Scientist: The target is a ferredoxin from Pseudomonadota: MYVILTSKPGQFRTELAPGMAQVEAYDYLFYGRKRAGFVVASIEHEVKVRVIDESADEPVVNLVPSKFLEKFDTLAAARAQLESLSHFGSMDIQLVKQ

The starting binder is an antibody Fv: VH: QVQLQESGPGLVKPSETLSLTCTVSGFSISLNEWHWVRQAPGKGLEWLGVIFPMGETHYNTPFTSRLTISVDTSKNQFSLKLSSVTAADTAVYYCARQEFRSLGHWGQGTLVTVSS VL: EIVLTQSPDFQSVTPKEKVTITCRASQSVGNNLHWYQQKPDQSPKLLIKHASTLESGIPSRFSGSGSGTDFTLTINSLEAEDAATYYCQQNYKNQLTFGQGTKLEIK

The predicted pose of the binder on its target:
Amino acid sequence: MYVILTSKPGQFRTELAPGMAQVEAYDYLFYGRKRAGFVVASIEHEVKVRVIDESADEPVVNLVPSKFLEKFDTLAAARAQLESLSHFGSMDIQLVKQ
Amino acid sequence: QVQLQESGPGLVKPSETLSLTCTVSGFSISLNEWHWVRQAPGKGLEWLGVIFPMGETHYNTPFTSRLTISVDTSKNQFSLKLSSVTAADTAVYYCARQEFRSLGHWGQGTLVTVSS
Amino acid sequence: EIVLTQSPDFQSVTPKEKVTITCRASQSVGNNLHWYQQKPDQSPKLLIKHASTLESGIPSRFSGSGSGTDFTLTINSLEAEDAATYYCQQNYKNQLTFGQGTKLEIK
């Protein structure tokens, strides 16, 4: 099973938890500027994921149950979901694998 | 089982602001682009605009001065505000999920009537 | 803005017949042309994506062809439930547009 962890520069970041392993990471670029980050992770069992709110001077940690994350049966399915995000008109939107 | 559901007032007075919310279930709003489309009675489909995963928006040109699309990630919702409405804004309003370059999932639609 | 012009606006058809609906774009959209079915009082339903790719769960009697400016939706043996309005849609430029619609009625 795979999940996609989302981070947004200047707002929040999402950390891997025990029971997850990073498989791939992507930068979401809108006209050359990173506006989001995506991590495709394998997940062995449900865990609580750390979501760190960075919008204020002091970071705030929220624990989010992984049962609320979209699950993908295959890595190909997770990749296809991310690939779909770079397709609107002729806009300069890119997913850059890290 | 992605599901989209429009909600909001069905009657709006002329010159006021039309406000609708789309509640998304079964999928994270952060992982897609989301659209508003409308259809006047007996007429065709009219695209209004899109909101991207990072919160940027892009509107159909005639609506750029009146339309605001926004997202509330904590509620898994996105919203439409259309200001200064007239009878010409009477329509069924749909929210939709973008899948590559097409709109693969749609809400059931909600009729908004602009009348005094 | 890319204008999509469908033909015909309206067609009365007999079950089991082959039906052809066209969509012409005012400028090339490559294969960025998608087809929707809308039955009365229902939401649009995606049928064909990227000119010719059938959406999952859509009957094989539906097919799409074309590229550039000229596109065709074909129903190869019309069923009574295919009575609906059909729309083409493009997302090639930064203004997403629909055709004006083609209404099919069953005779």

Where do they meet?

Colleague: All structures and binding effects here are inferred by computation, not measured. Numbering runs sequentially along each chain. The heavy chain covers the target's Ala80–Ser86 helix and nearby strands. In the following target loop, Phe88 sits among heavy-chain His35, Trp47, Val50, Phe52 and His58, while the light chain hydrogen-bonds to that loop's backbone.

Scientist: If the heavy-chain F100Y variant were made, would it lose grip on the target?

Colleague: No, its predicted grip tightens. In CDR-H3, either ring rests against target Ser84 and His87, so the contacts don't explain why the hydroxyl helps. This variant becomes the incumbent, the best design so far, on which the next trial builds.

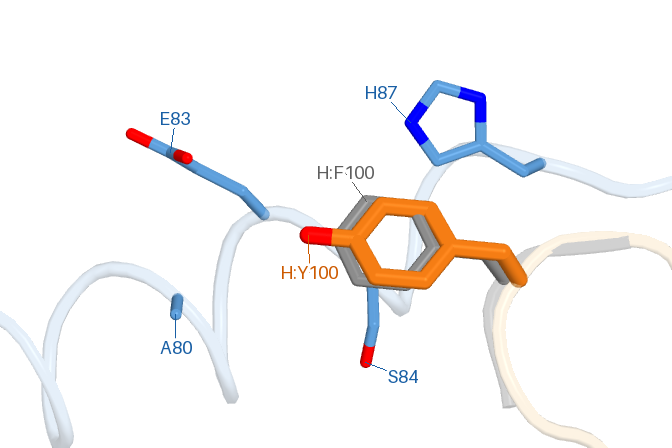
Heavy-chain F100Y, old side chain gray and new orange, with target Ala80, Glu83, Ser84 and His87 in blue. Only one of the repeated predictions is pictured each time, with dashes for its possible hydrogen bonds; a bond that most other predictions lack is treated as absent in the text.

Scientist: Choose one label for heavy-chain L31F: beneficial, detrimental or neutral.

Colleague: Strongly detrimental, by prediction, so leucine stays. In CDR-H1, it contacts target Ile4, Phe38 and Glu70, and its backbone hydrogen-bonds to target Gln81. Phenylalanine touches Ile4, Phe38 and Gln81 but loses that bond and the Glu70 contact. The larger ring probably displaces the backbone.

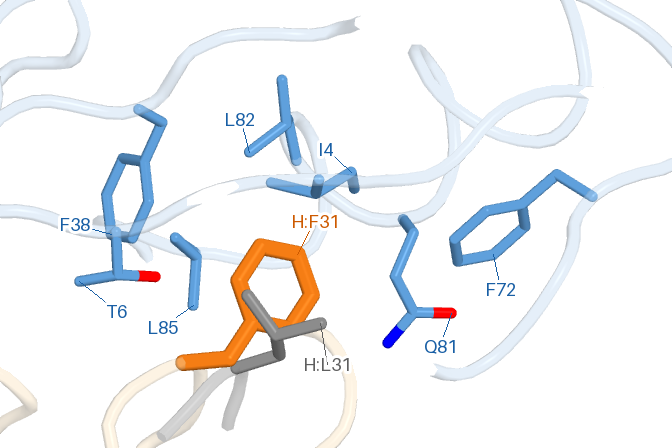
Heavy-chain L31F with target Ile4, Phe38, Phe72 and Gln81.

Scientist: Relative to the incumbent, is heavy-chain E99Y a tighter or a looser binder?

Colleague: Tighter, as modelled, and it carries forward. The CDR-H3 glutamate has no stable partner, whereas tyrosine lies against target Gln81 and Ser84. Heavy-chain Tyr100 also gains contact with target Glu83 and a hydrogen bond to the target's Ala80 backbone. A broad, uncharged ring seems to settle this loop onto the helix.

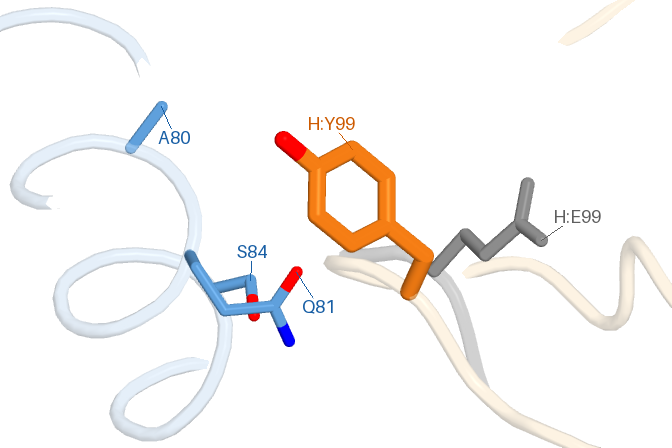
Heavy-chain E99Y with target Ala80, Gln81 and Ser84.

Scientist: We're deciding what to keep, so should heavy-chain F27R bind worse than the incumbent?

Colleague: No, predicted binding is about the same, and the incumbent stands. The CDR-H1 phenylalanine touches target Glu70 and Gln81. Arginine gives up Gln81 and forms a salt bridge with Glu70, apparently an even trade.

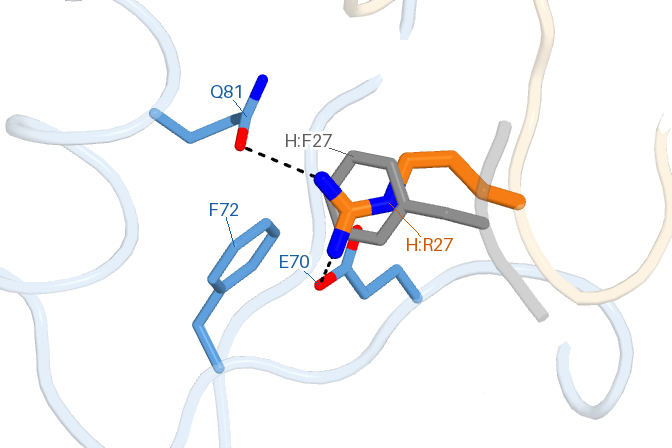
Heavy-chain F27R with target Glu70, Phe72 and Gln81.

Scientist: Would heavy-chain Y100P loosen the grip?

Colleague: Yes, the computed grip loosens greatly, so tyrosine stays. Proline keeps only target Ser84, losing Glu83, His87 and the Ala80 bond. Heavy-chain Arg101 and light-chain Asn91 also lose hydrogen bonds to target Gly89. Besides removing the aromatic ring, proline may bend CDR-H3 enough to disturb its neighbours.

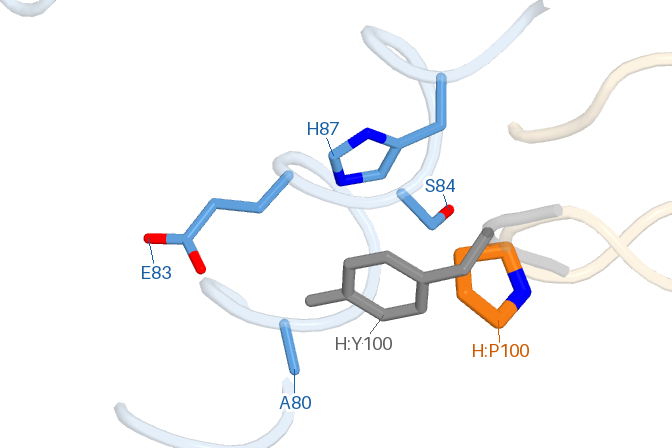
Heavy-chain Y100P with target Ala80, Glu83, Ser84 and His87.

Scientist: Is heavy-chain L31Y/E56F beneficial, detrimental or neutral?

Colleague: Severely detrimental in the prediction, and neither mutation is kept. Tyrosine gains a hydrogen bond to the target's Ile4 backbone but leaves target Phe38. In CDR-H2, phenylalanine retains glutamate's contact with target Phe30 but forfeits its salt bridge to target Arg35. This trial cannot apportion the blame, though L31F also suggests that aromatics fit poorly at heavy-chain position 31.

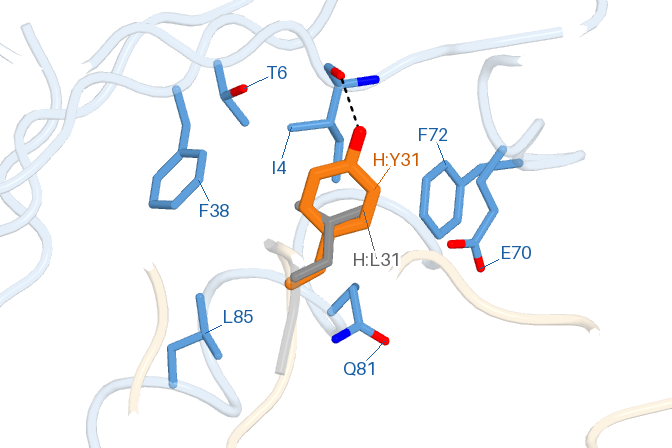
Heavy-chain L31Y with target Ile4, Phe38, Glu70 and Gln81.

Scientist: Is heavy-chain P53L tighter or looser than the incumbent?

Colleague: Looser, by prediction, so proline stays in CDR-H2. Leucine keeps proline's contact with target Leu85, adds target Tyr28 and Phe38, and makes a backbone hydrogen bond to target Lys8. Those gains don't explain the loss. Perhaps proline's rigidity holds the loop in a useful shape.

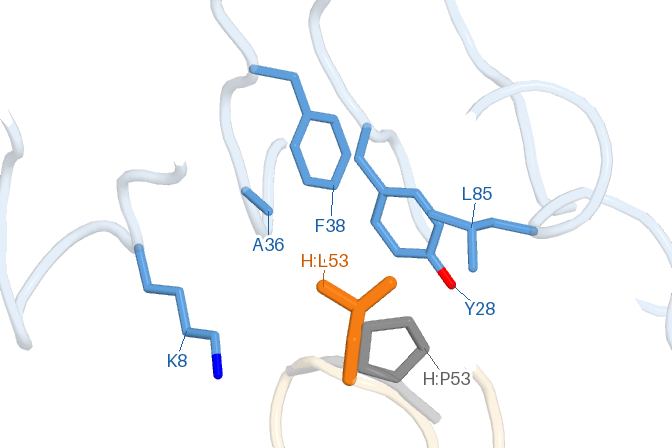
Heavy-chain P53L with target Lys8, Tyr28, Phe38 and Leu85.

Scientist: Should we expect heavy-chain E56D/Y100G to bind worse?

Colleague: Yes, it is predicted to be worse and is set aside. Aspartate preserves the salt bridge to target Arg35, but glycine only grazes target Ser84 and His87, losing tyrosine's hold on the helix. Contacts elsewhere shift too, with heavy-chain Arg101 replacing Gln98 in bonding to the target's His87 backbone. The missing ring is a plausible cause, though neither mutation is tested alone.

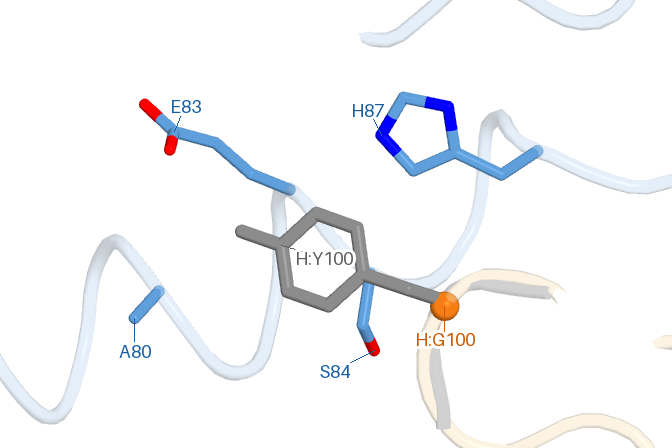
Heavy-chain Y100G with target Ala80, Glu83, Ser84 and His87.

Scientist: If light-chain N91L were made, would it lose grip?

Colleague: Yes, its modelled grip is far looser, so asparagine stays. This CDR-L3 residue touches target Phe88 and bonds to the target's Gly89 backbone through both its side chain and its backbone. Leucine keeps only the Phe88 contact, while heavy-chain His35 and Trp47 lose theirs with that ring. The amide probably helps seat the target loop between the chains.

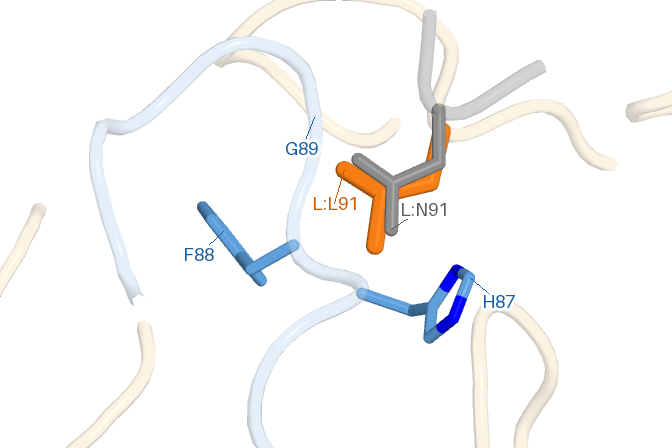
Light-chain N91L with target His87, Phe88 and Gly89.

Scientist: Which label fits heavy-chain G55E: beneficial, detrimental or neutral?

Colleague: Neutral, as computed, leaving the incumbent in place. Glycine and glutamate alike only brush target Lys8 from CDR-H2. An opposite charge nearby apparently adds little without a steady pairing.

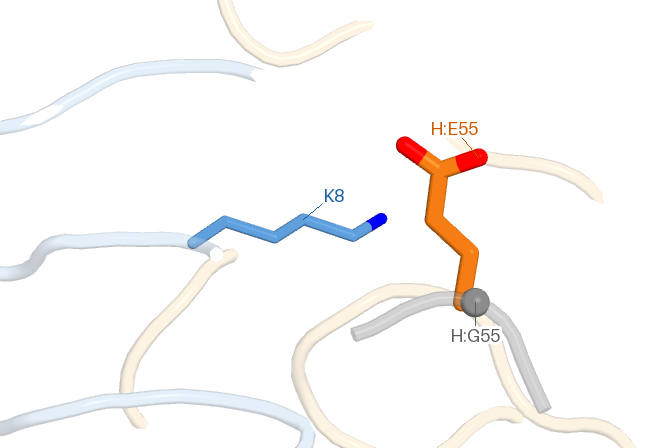
Heavy-chain G55E with target Lys8.

Scientist: Does heavy-chain F52Y bind more tightly or more loosely?

Colleague: Far more loosely, by prediction, and it is dropped. The CDR-H2 phenylalanine nestles among target Phe30, Phe88, Met91 and Ile93. The variant has no reliable modelled placement, so its contacts are unknown. Burying a hydroxyl in that hydrophobic cluster without a partner could be costly.

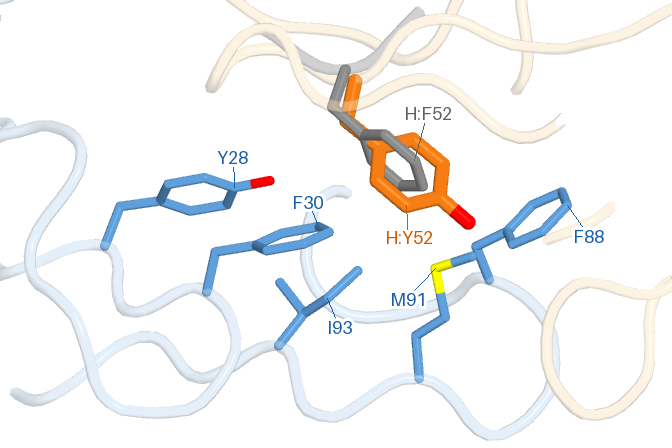
Heavy-chain F52Y laid onto the earlier design's pose, with target Phe30, Phe88, Met91 and Ile93.

Scientist: Before we decide on heavy-chain V50F/P53Q, should it bind worse than the incumbent?

Colleague: Yes, much worse in the prediction, so neither mutation stays. The original valine touches target Phe88, and the proline target Leu85. How the variant sits is uncertain. Phenylalanine might crowd Phe88 and glutamine might slacken CDR-H2, but their effects cannot be separated.

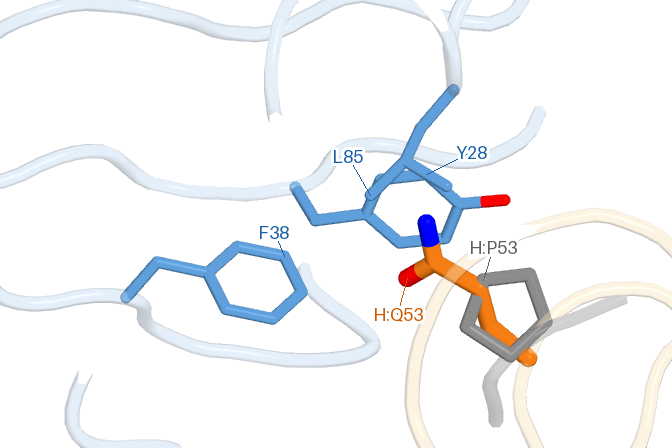
Heavy-chain P53Q laid onto the earlier design's pose, with target Tyr28, Phe38 and Leu85.

Scientist: Would heavy-chain P53N lose grip on the target?

Colleague: Yes, its expected grip loosens, and proline remains. Asparagine keeps target Leu85, hydrogen-bonds to target Tyr28 and reaches target Lys8 through its backbone. Polar and hydrophobic replacements thus both add contacts yet fare worse, which suggests that loop shape matters more here.

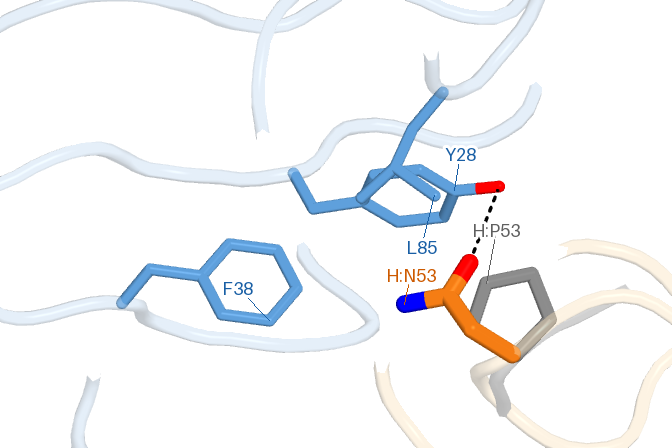
Heavy-chain P53N with target Tyr28, Phe38 and Leu85.

Scientist: Choose a label for heavy-chain R101H: beneficial, detrimental or neutral.

Colleague: Detrimental, as modelled, so arginine stays. From CDR-H3 it lies against target His87 and hydrogen-bonds to the target's Gly89 backbone. Histidine touches target His87 and Phe88 but loses that bond, probably for lack of reach.

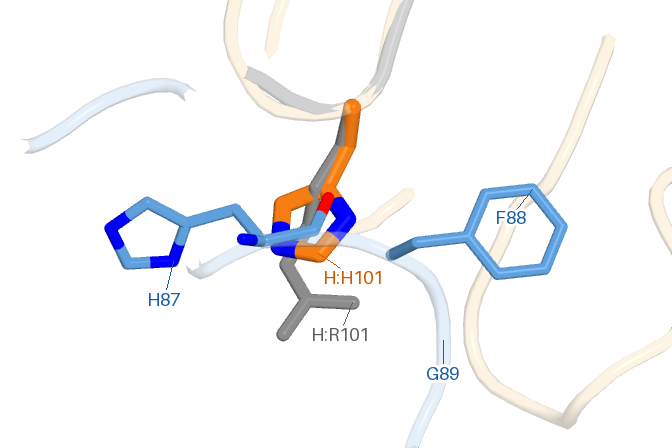
Heavy-chain R101H with target His87, Phe88 and Gly89.

Scientist: Is heavy-chain S30D/light-chain N32D tighter or looser than the incumbent?

Colleague: Tighter, by prediction, and both mutations carry forward. In CDR-H1, serine only skims target Phe38, while aspartate meets target Thr6 and forms a salt bridge with target Lys8. Among other shifts, heavy-chain Leu31 gains target Phe72, and light-chain Tyr92 loses its backbone bond to target Ser90. Light-chain position 32, in CDR-L1, has no lasting target contact either way. The salt bridge is an attractive explanation, but no trial isolates it.

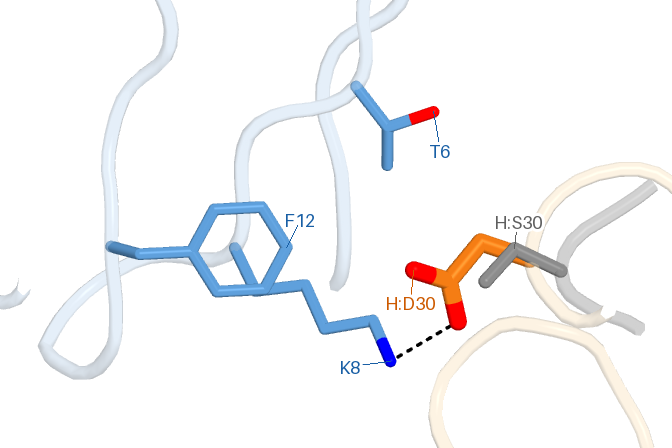
Heavy-chain S30D with target Thr6, Lys8 and Phe12.

Scientist: In choosing what to keep, should we expect heavy-chain Q98V/Y99T to bind worse?

Colleague: Yes, computed binding is worse, and the incumbent stands. Valine cannot make glutamine's hydrogen bond to the target's His87 backbone. Threonine scarcely reaches target Ser84, whereas tyrosine covers it and target Gln81. Either CDR-H3 loss could contribute.

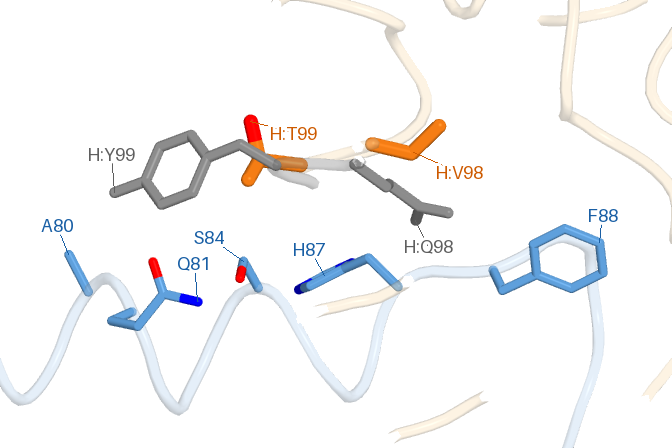
Heavy-chain Q98V/Y99T with target Gln81, Ser84, His87 and Phe88.

Scientist: Which design is best overall?

Colleague: The one with heavy-chain S30D/E99Y/F100Y and light-chain N32D. It is predicted to bind far better than the start, with a confidently modelled interface.

Its sequence is: VH: QVQLQESGPGLVKPSETLSLTCTVSGFSIDLNEWHWVRQAPGKGLEWLGVIFPMGETHYNTPFTSRLTISVDTSKNQFSLKLSSVTAADTAVYYCARQYYRSLGHWGQGTLVTVSS VL: EIVLTQSPDFQSVTPKEKVTITCRASQSVGNDLHWYQQKPDQSPKLLIKHASTLESGIPSRFSGSGSGTDFTLTINSLEAEDAATYYCQQNYKNQLTFGQGTKLEIK

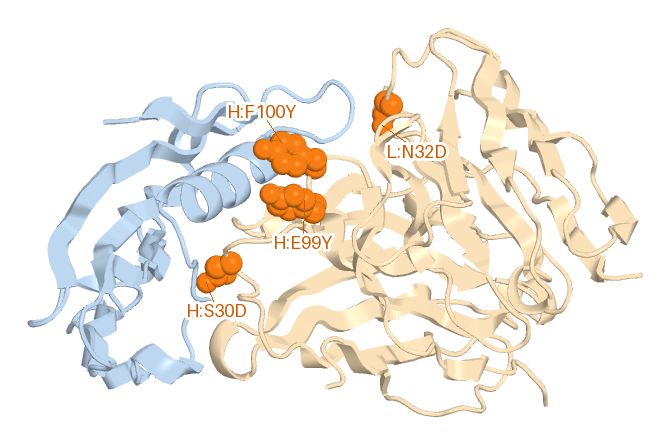
The whole final complex, target pale blue and binder pale orange, with side chains that differ from the start as orange spheres.

Scientist: So what does this target want from a binder?

Colleague: Along the target helix, the predictions favor tyrosines at heavy-chain 99 and 100. Around target Phe88, they favor a hydrophobic seat containing heavy-chain Phe52, with light-chain Asn91 and heavy-chain Arg101 hydrogen-bonding to the target's Gly89 backbone. Toward the strands, they favor leucine at heavy-chain 31 and proline at 53. Acids at heavy-chain 30 and 56 pair with target Lys8 and Arg35, though their support, like that for heavy-chain Val50 and Gln98, comes only from combined mutations.

They argue against aromatics at heavy-chain 31, a hydroxyl on the ring at 52, replacing the proline at 53 or removing the aromatic ring at 100. They also disfavor trading hydrogen bonds to the target loop's backbone for packing alone.